# Strand pairing and helix packing on a thioesterase hotdog domain

A histidine lay near the middle of the binding site, on a strand whose backbone was open to pairing, with a helix running close by. It belonged to the target, an acyl-ACP thioesterase N-terminal hotdog domain-containing protein from Flavobacteriales. All structures and binding effects described here were predicted by computation, and none was measured in a laboratory.

Target sequence: MSLVYEKQIKVTEEHIDQNNHVNNVQYVHWVEEIAAEHWDLLKHKTEYENDAWMLLDHHIRYKKQVYLDDVITVKTYPQAPEGAKQPRKVEFYCHDELVVDSSTLWILFDTETKKIKRLEGNWLEGLAGEIDENYI

Starting design, a 66-residue minibinder: MIHFSDALAEAYEALLAKLGVNALTMDFELEGISFEVTVYINPDDPDDVRYVFPYDGISKEDIDNN

Predicted complex (target, then binder):
């Protein structure tokens, strides 16, 4: 079971490069933004509210071009923890097709002690049941 | 969350500006923490891009052990 956060983005001229489609680097910014938005919604229900996530790995694949005035549906969800590391998917859909696929790997950093904070392996289980009913 | 996306974008664009290479490492500092970012473009698929933070030696060991 996974927690899913979803939103739509309307493509505007600020997203378009000189080749008249969404710039590849724009997706890197959107991946960070939606992950941060999802965390902001969840953090108050966790013991990690005041901790910071550090990025270890980001693998992104650009499958199809997206153009001005298109509407992108972006979905993001954490995957099962890998020891102390937390994988996350971000998927971009346009016209019901996957256009960009992102996989990130994160670790938790305690901002007060300046040390890596160990992630409980089951930290997601209770959240999935509650959060799915609250997201539209 | 530590915000890495500007550094990733800068590394990717710097790699695109080079000829004949498929990887580039750049240094940056965020919130008092020094990081190296390596961007890779798959030589067989330019639409397949990966960013890694190579924490070799002491730095990686400190992250994993703390």
């Amino acid at each position: 079971m996974s927690l899913v956060y979803e939103k739509q983005i309307k493509v505007t001229e600020e997203h378009i490069d000189q080749n008249n489609h969404v710039n590849n680097v724009q997706y890197v910014h959107w991946v960070e933004e939606i992950a941060a938005e999802h965390w902001d919604l969840l953090k108050h229900k966790t013991e990690y509210e005041n901790d910071a996530w550090m990025l270890l790995d980001h693998h992104i694949r650009y499958k199809k071009q997206v153009y001005l005035d298109d509407v992108i549906t972006v979905k993001t969800y954490p995957q099962a923890p890998e020891g102390a590391k937390q994988p996350r998917k971000v998927e971009f859909y346009c016209h019901d097709e996957l256009v960009v696929d992102s996989s990130t790997l994160w670790i938790l950093f305690d901002t007060e002690t300046k040390k890596i904070k160990r992630l409980e392996g089951n930290w997601l289980e209770g959240l999935a049941g509650e959060i799915d009913e609250n997201y539209i | 969350m530590i915000h890495f996306s500007d550094a990733l974008a800068e590394a990717y664009e710097a790699l695109l500006a080079k000829l004949g290479v498929n990887a580039l490492t750049m240094d940056f500092e965020l919130e008092g923490i020094s990081f190296e970012v390596t961007v890779y473009i798959n030589p067989d698929d330019p639409d397949d891009v990966r960013y890694v933070f190579p924490y070799d030696g002491i730095s990686k060991e400190d992250i994993d052990n703390n």

The binder's third strand and the loop before it paired with the target's backbone at L56, H58, I60 and Y62. Its first helix lay across the target's N24, V25, V28, H29 and E32, while its short second helix and tail reached the target's I107 and I116. Each round introduced one or more mutations into the current lead, initially this starting design, and was judged against that lead.

## The rim of the interface

Round 1 introduced E13Y, and the predicted binding was about the same. The binder's glutamate, in the first helix, had rested against the target's V25. Tyrosine kept that contact and added a hydrogen bond to the target's N23, while the binder's N66 gained a backbone hydrogen bond to the target's R118. Exposed hydrogen bonds compete with water, which may explain why they brought no benefit. The mutation was not kept.

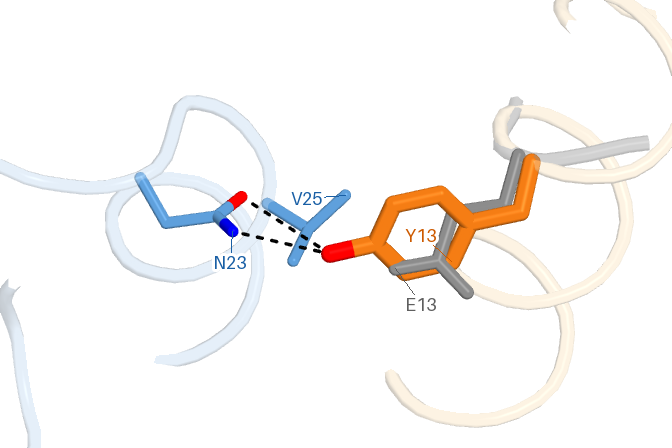
E13Y is shown with the target's N23 and V25, with the old side chain in gray, the new one in orange and target residues in blue. Only one of the repeated predictions is pictured each time, with dashes for its possible hydrogen bonds; the text counts only contacts that most of the models share.

In round 2, N66L was expected neither to help nor to hurt. The binder's last residue touched the target's I116 whether it was asparagine or leucine. A greasier side chain might seem a better partner for isoleucine, but it found no additional contact at this chain end, and the lead was unchanged.

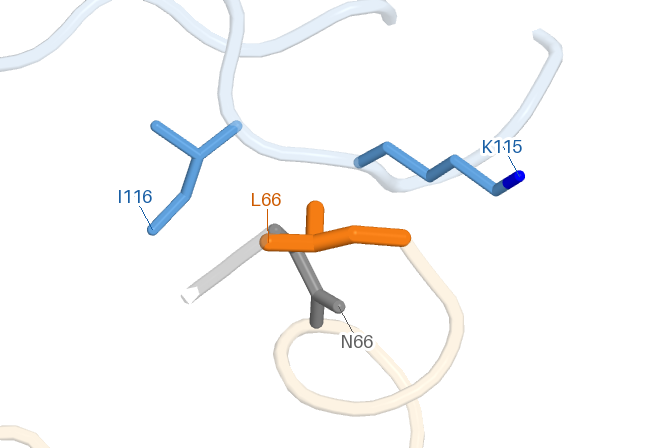
N66L is shown beside the target's K115 and I116.

V49I, in round 3, also left the predicted binding essentially level. This residue of the binder's third strand paired through its backbone with the target's I60 and leaned on the same residue. Isoleucine, which shares valine's strand-friendly branching, preserved both interactions and reached the target's Y62. The hydrogen bond from the binder's tail to the target's R118 appeared again, but valine stayed.

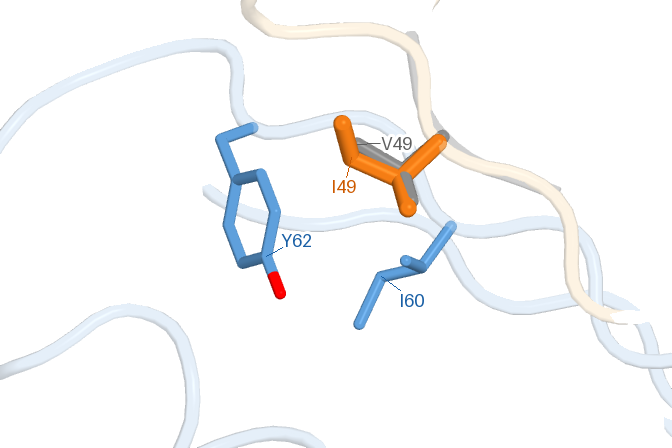
V49I is shown with the target's I60 and Y62.

Round 4 tested D64E, with no appreciable change in predicted binding. The aspartate in the binder's second helix had only grazed the target's K85, and the longer glutamate made no lasting contact at all. Keeping the charge while losing so faint a contact apparently cost little. The mutation was set aside.

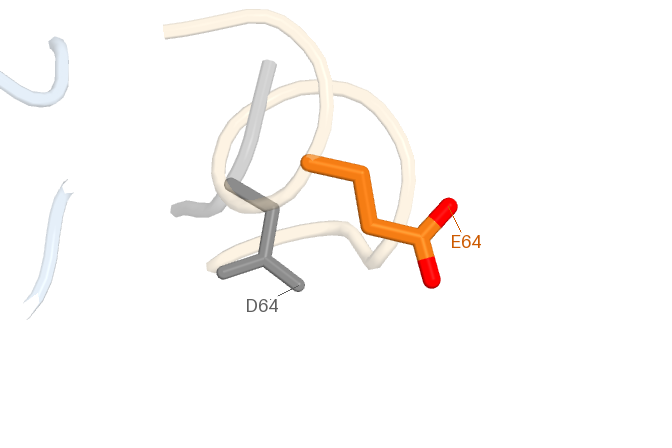
D64E is shown with the old binder laid onto the new pose and no target residue near enough to draw.

## The first helix and the strand beside it

The round 5 variant, Y12V/F35I/V52I, was predicted to bind much more weakly and was discarded. The binder's Y12 had hydrogen-bonded to the target's N24 and lain against both N24 and V25. Valine, shorter and lacking a hydroxyl, reached only V25, and the binder's A9 and E13 lost their hold on that residue, although its I63 gained the target's L56 and K85. Position 35, in the binder's second strand, had no stable target contact in either form, and position 52 still just brushed the target's L56 and D57. Loss of the tyrosine was the most visible explanation, but the other two mutations could have disturbed the binder's own fold.

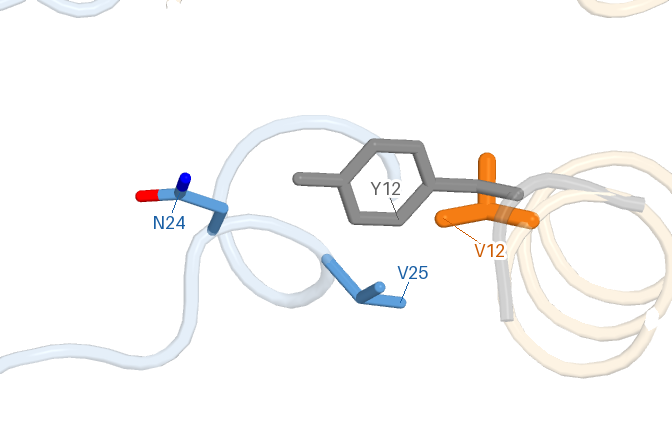
Y12V is shown with the target's N24 and V25.

Round 6 combined A9Q/Y51E/D62E, which was expected to be a far weaker binder. The binder's Y51, on the paired strand, had covered the target's V28 and H58. Glutamate retained the backbone pairing and hydrogen-bonded to H58 but no longer reached V28. The binder's Q9 added a hydrogen bond to the target's H29, and its E62 settled more closely on the target's I116. Meanwhile the first helix rearranged its contacts: F4 traded the target's M54 for V28 and E32, and Y12 left the target's N24 for V28. Placing a charge where an aromatic ring had met a hydrophobic patch was a plausible cost, though it was not tested separately. None of the mutations was retained.

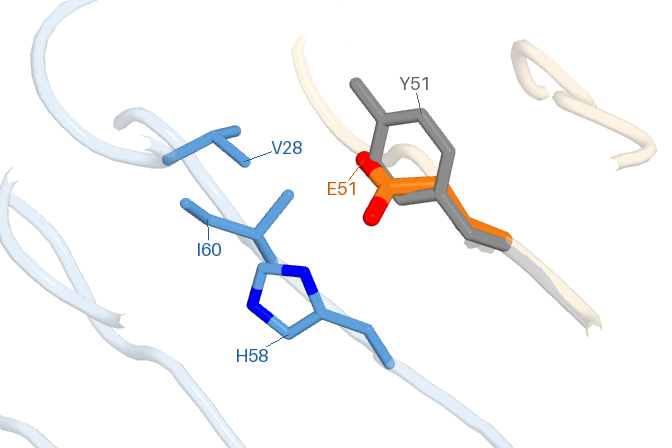
Y51E is shown with the target's V28, H58 and I60.

Round 7 made the single mutation L8K, and the design was predicted to bind more tightly. Leucine in the binder's first helix had contacted only the target's V28. Lysine kept that contact, extended to the target's L55 and H58, and hydrogen-bonded to the histidine. Its long hydrocarbon stem could apparently serve as leucine had, while its amino tip reached a polar partner. Elsewhere the binder's I33 gained the target's M54 and its I63 gained L56 and K85, while its H3 lost the target's E32. The L8K design became the current lead.

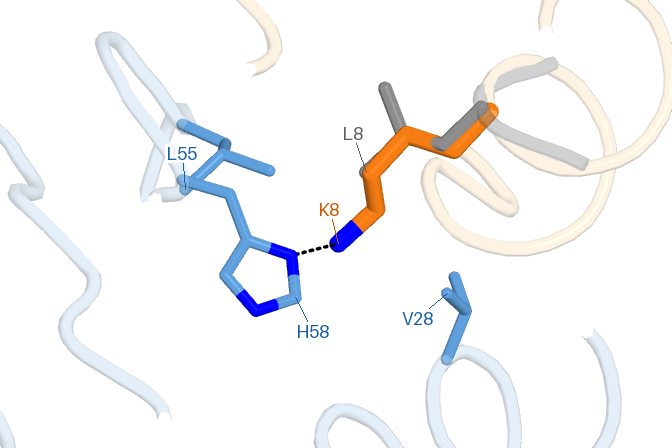
L8K is shown with the target's V28, L55 and H58.

Round 8 returned to E13Y, now alongside K8, and this time it was expected to hurt greatly. The binder's E13 had still been touching the target's V25, but with tyrosine no reliable bound arrangement emerged, so there were no new contacts to explain the result. A mutation tolerated in the starting design was not tolerated in a close relative, and it was dropped.

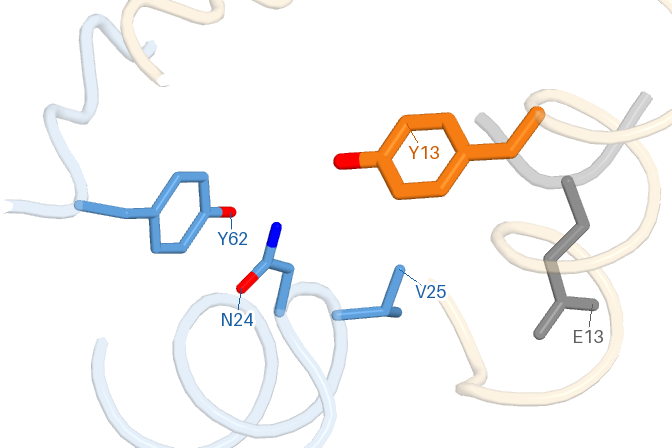
E13Y in the L8K background is shown with the target's N24, V25 and Y62.

## The paired strand and the second helix

V49F/D62V/N66H, in round 9, was predicted to bind far more weakly. In the lead, the binder's V49 paired with the target's I60, its D62 skimmed I116, and its N66 touched I116 and made a backbone hydrogen bond to the target's R118. The variant could not be placed on the target with confidence. A bulky ring on the paired strand or a β-branched residue in the short helix might have been responsible, but the effects could not be separated. The lead stood.

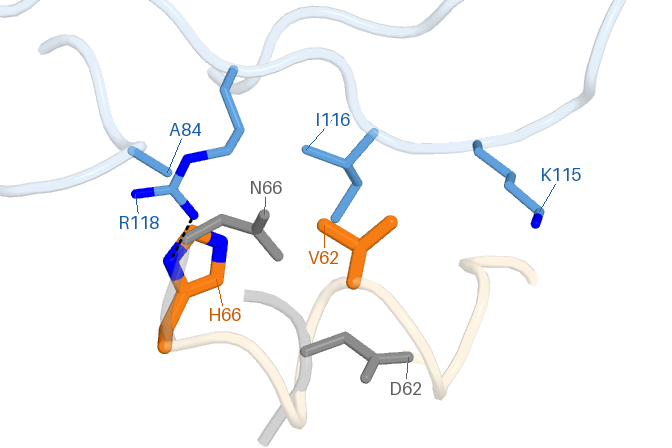
N66H and D62V are shown with the target's A84, K115, I116 and R118.

Round 10 brought D47Q/F53I/I63M, and predicted binding hardly moved. The binder's Q47 paired with and rested on the target's Y62 as aspartate had. Its I53, like phenylalanine, paired with the target's L56 and covered L55 and L56. Backbone hydrogen bonds can survive a change of side chain, which probably accounted for some of this tolerance. The binder's M63 kept the target's L56 and I116 but gave up K85 and I107. The binder's M1 gained the target's A35, W53 and W106, while F4, S5 and K8 each shed an interaction. The set was not adopted.

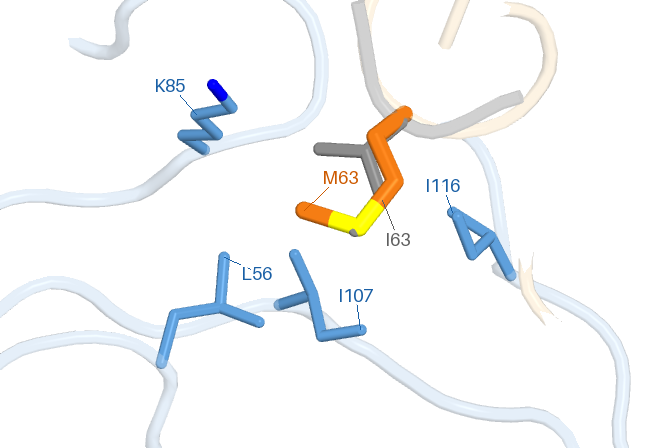
I63M is shown with the target's L56, K85, I107 and I116.

For round 11 the mutations were A9F/D48Q/I63W, and a much weaker binder was expected. The binder's A9 had sat lightly by the target's V25 and H29, its D48 had hydrogen-bonded to H59 and touched R61, and its I63 had nestled among the target's L56, K85, I107 and I116. No trustworthy model of the new complex was obtained. Crowding by either large ring was possible, as was a cost from removing the negative charge near the target's R61. The variant was abandoned.

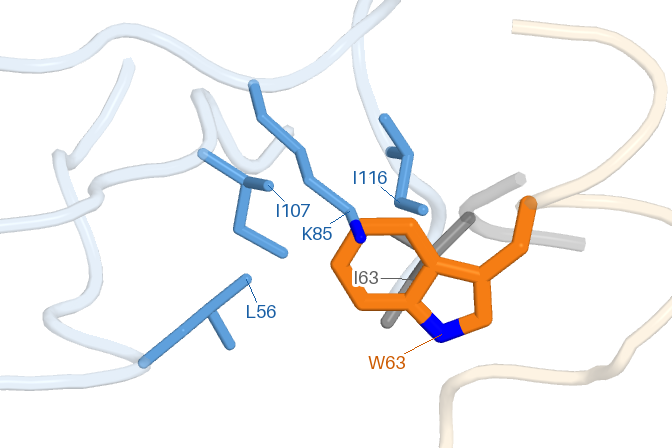
I63W is shown with the target's L56, K85, I107 and I116.

## Lightly contacting positions

Round 12 tried V52T alone, and it was predicted to bind about as well as the lead. Threonine has nearly the shape of valine and suits a strand equally well. Both made only glancing contact with the target's L56 and D57, so the added hydroxyl seemed to have little to do. The lead kept its valine.

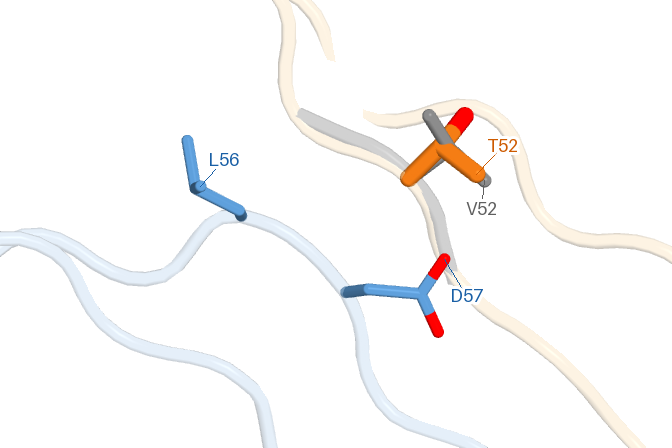
V52T is shown with the target's L56 and D57.

L19P followed in round 13, with a neutral predicted effect. This binder loop position made no sustained contact with the target before or after, and the loop apparently accommodated proline's rigid backbone. The binder's M1 picked up the target's W106, but the mutation was not carried forward.

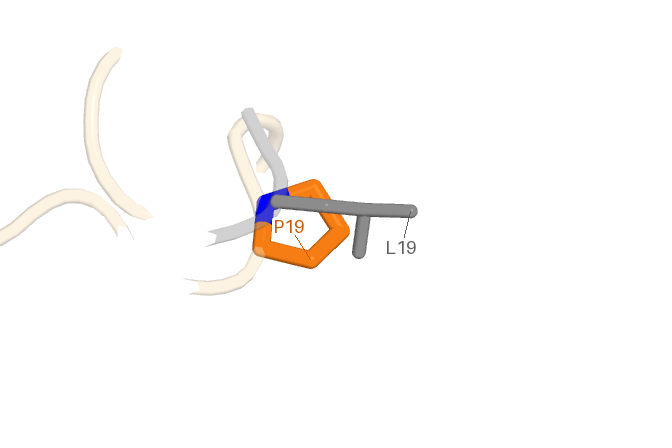
L19P is shown with no target residue close enough to draw.

In round 14, A9V was expected to hurt severely. The binder's alanine had made only faint contact with the target's V25 and H29, and valine made none that persisted. Further along the helix, Y12 stopped resting on the target's N24 and E13 lost the target's V25. Valine is bulkier than alanine and less favorable in helices, so it may have kept this helix from seating properly. The earlier variants with glutamine or phenylalanine here had also fared badly, although both carried other mutations. Alanine remained.

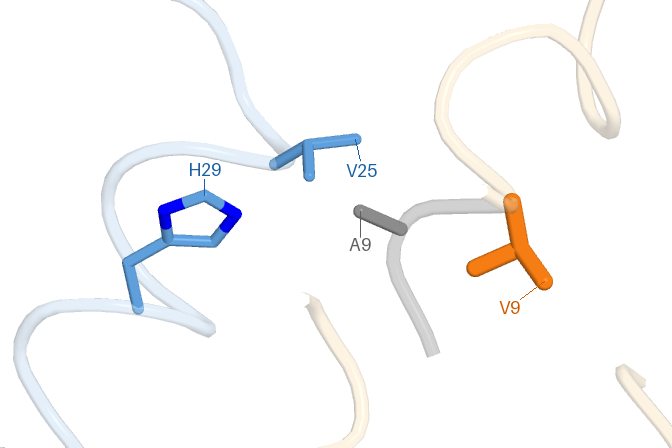
A9V is shown with the target's V25 and H29.

## The start of the first helix

The round 15 design, F4M/K8F/V49I, was predicted to bind much more weakly and was rejected. The binder's F4 had lain against the target's M54, L55 and W106. Methionine kept only L55 of these, along with the backbone hydrogen bond to the target's E32. The binder's F8 covered the target's V28, L55 and H58 as lysine had, but could not hydrogen-bond to the histidine, and its I49 stayed paired with I60 while touching Y62. The binder's I33 and Y55 lost the target's M54, and Y55 also lost a hydrogen bond to the backbone of L55. New contacts by the binder's M1 and I2 around the target's W53 did not compensate. V49I had been neutral in the starting design, so suspicion fell mainly on the two helix mutations, without distinguishing between them.

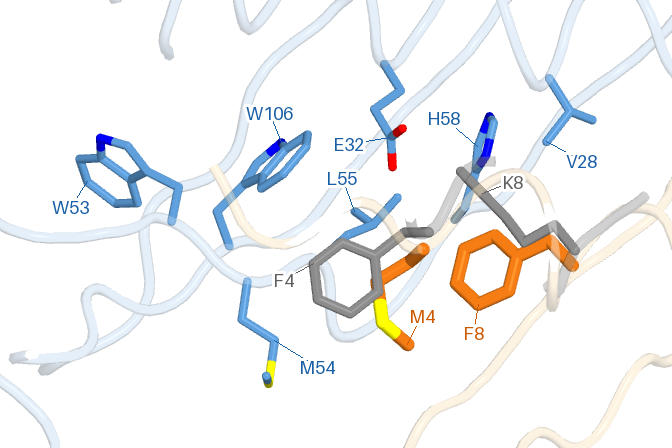
F4M and K8F are shown with the target's V28, E32, W53, M54, L55, H58 and W106.

With S5E/V52T/P54E, round 16 gave a design expected to be a stronger binder. The binder's S5 had hydrogen-bonded to the target's H29 and E32. Glutamate lost those side-chain bonds and brought a like charge close to E32, yet still lay against the target's V28, H29 and E32 and kept the backbone hydrogen bond. The binder's K8 now formed a salt bridge with E32, and its M1 gained the target's W53, while its E13 lost V25. The binder's T52 remained marginal, and position 54 had no lasting target contact as proline or glutamate.

V52T alone had been neutral, which pointed toward the other mutations or the combination. The new salt bridge may have outweighed the repulsion, and replacing proline may have relaxed the binder's third strand, but neither idea was isolated. All three mutations entered the current lead.

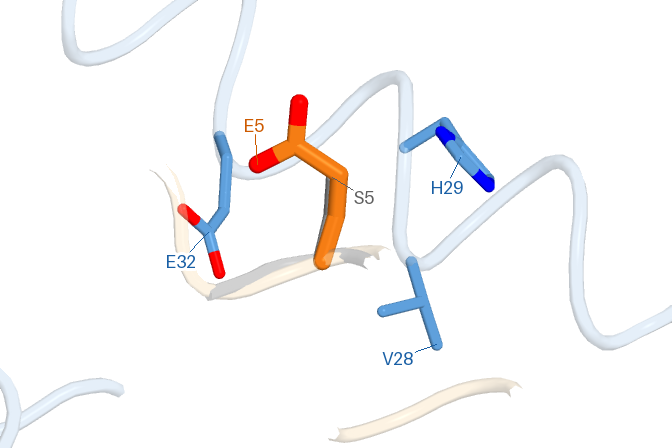
S5E is shown with the target's V28, H29 and E32.

Round 17 introduced D6N, and predicted binding stayed about level. Aspartate and asparagine at this position in the binder's first helix both just grazed the target's H29, so the charge seemed unimportant. The binder's E13 regained the target's V25 without evident benefit, and the mutation was not kept.

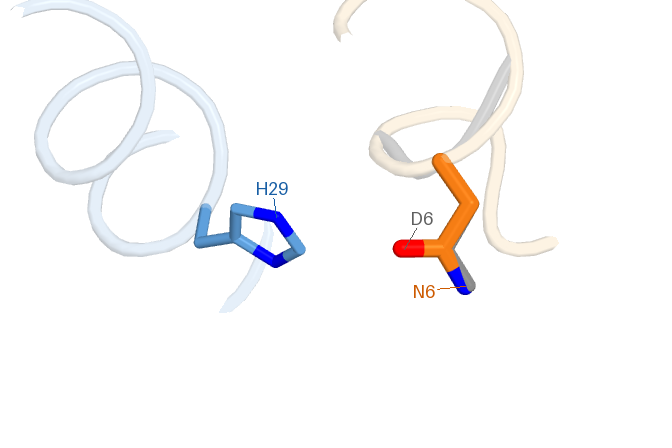
D6N is shown with the target's H29.

## The interface as a whole

The best design was the round 16 lead, which differed from the start by S5E/L8K/V52T/P54E. It was predicted to bind far more tightly than the starting design, with a confidently modelled interface.

Final design: MIHFEDAKAEAYEALLAKLGVNALTMDFELEGISFEVTVYINPDDPDDVRYTFEYDGISKEDIDNN

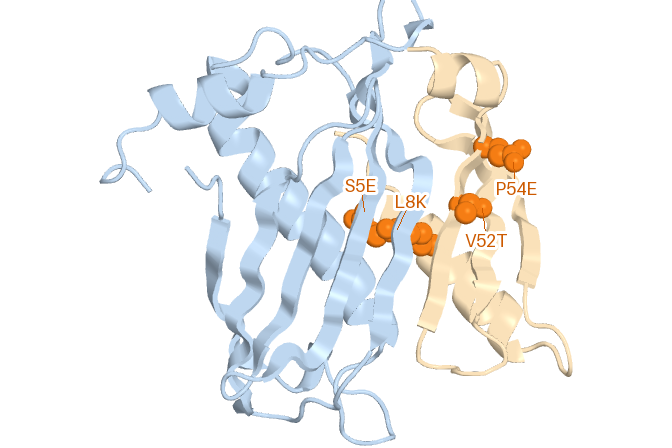
The final complex is shown with the target in pale blue, the binder in pale orange and the side chains that differ from the start as orange spheres.

The predictions favored a binder whose positions 47, 49, 51 and 53 paired with the target's Y62, I60, H58 and L56. Moderate side-chain changes were tolerated at 47, 49 and 53, while tyrosine at 51 appeared worth keeping. Between them, the binder's D48 hydrogen-bonded to the target's H59, and its R50 formed a salt bridge with the target's D57. At binder position 63, isoleucine or methionine suited the hydrophobic patch around the target's L56 and I116.

On the binder's first helix, the best-supported preferences were lysine at 8, whose stem covered the target's V28 and L55 while its tip met H58 and E32, and a small alanine at 9, facing the target's V25. Evidence from combined mutations also favored phenylalanine at 4, against the target's M54, L55 and W106, and tyrosine at 12, against N24 and V25. The binder's E5, T52 and E54 were favored as a set.

The predictions argued against enlarging binder position 9 or pairing Y13 with K8. Less certainly, they disfavored removing the aromatic rings at 4, 12 and 51, or adding large ones at 8, 49 and 63. Extra contacts at the rim did not by themselves improve predicted binding.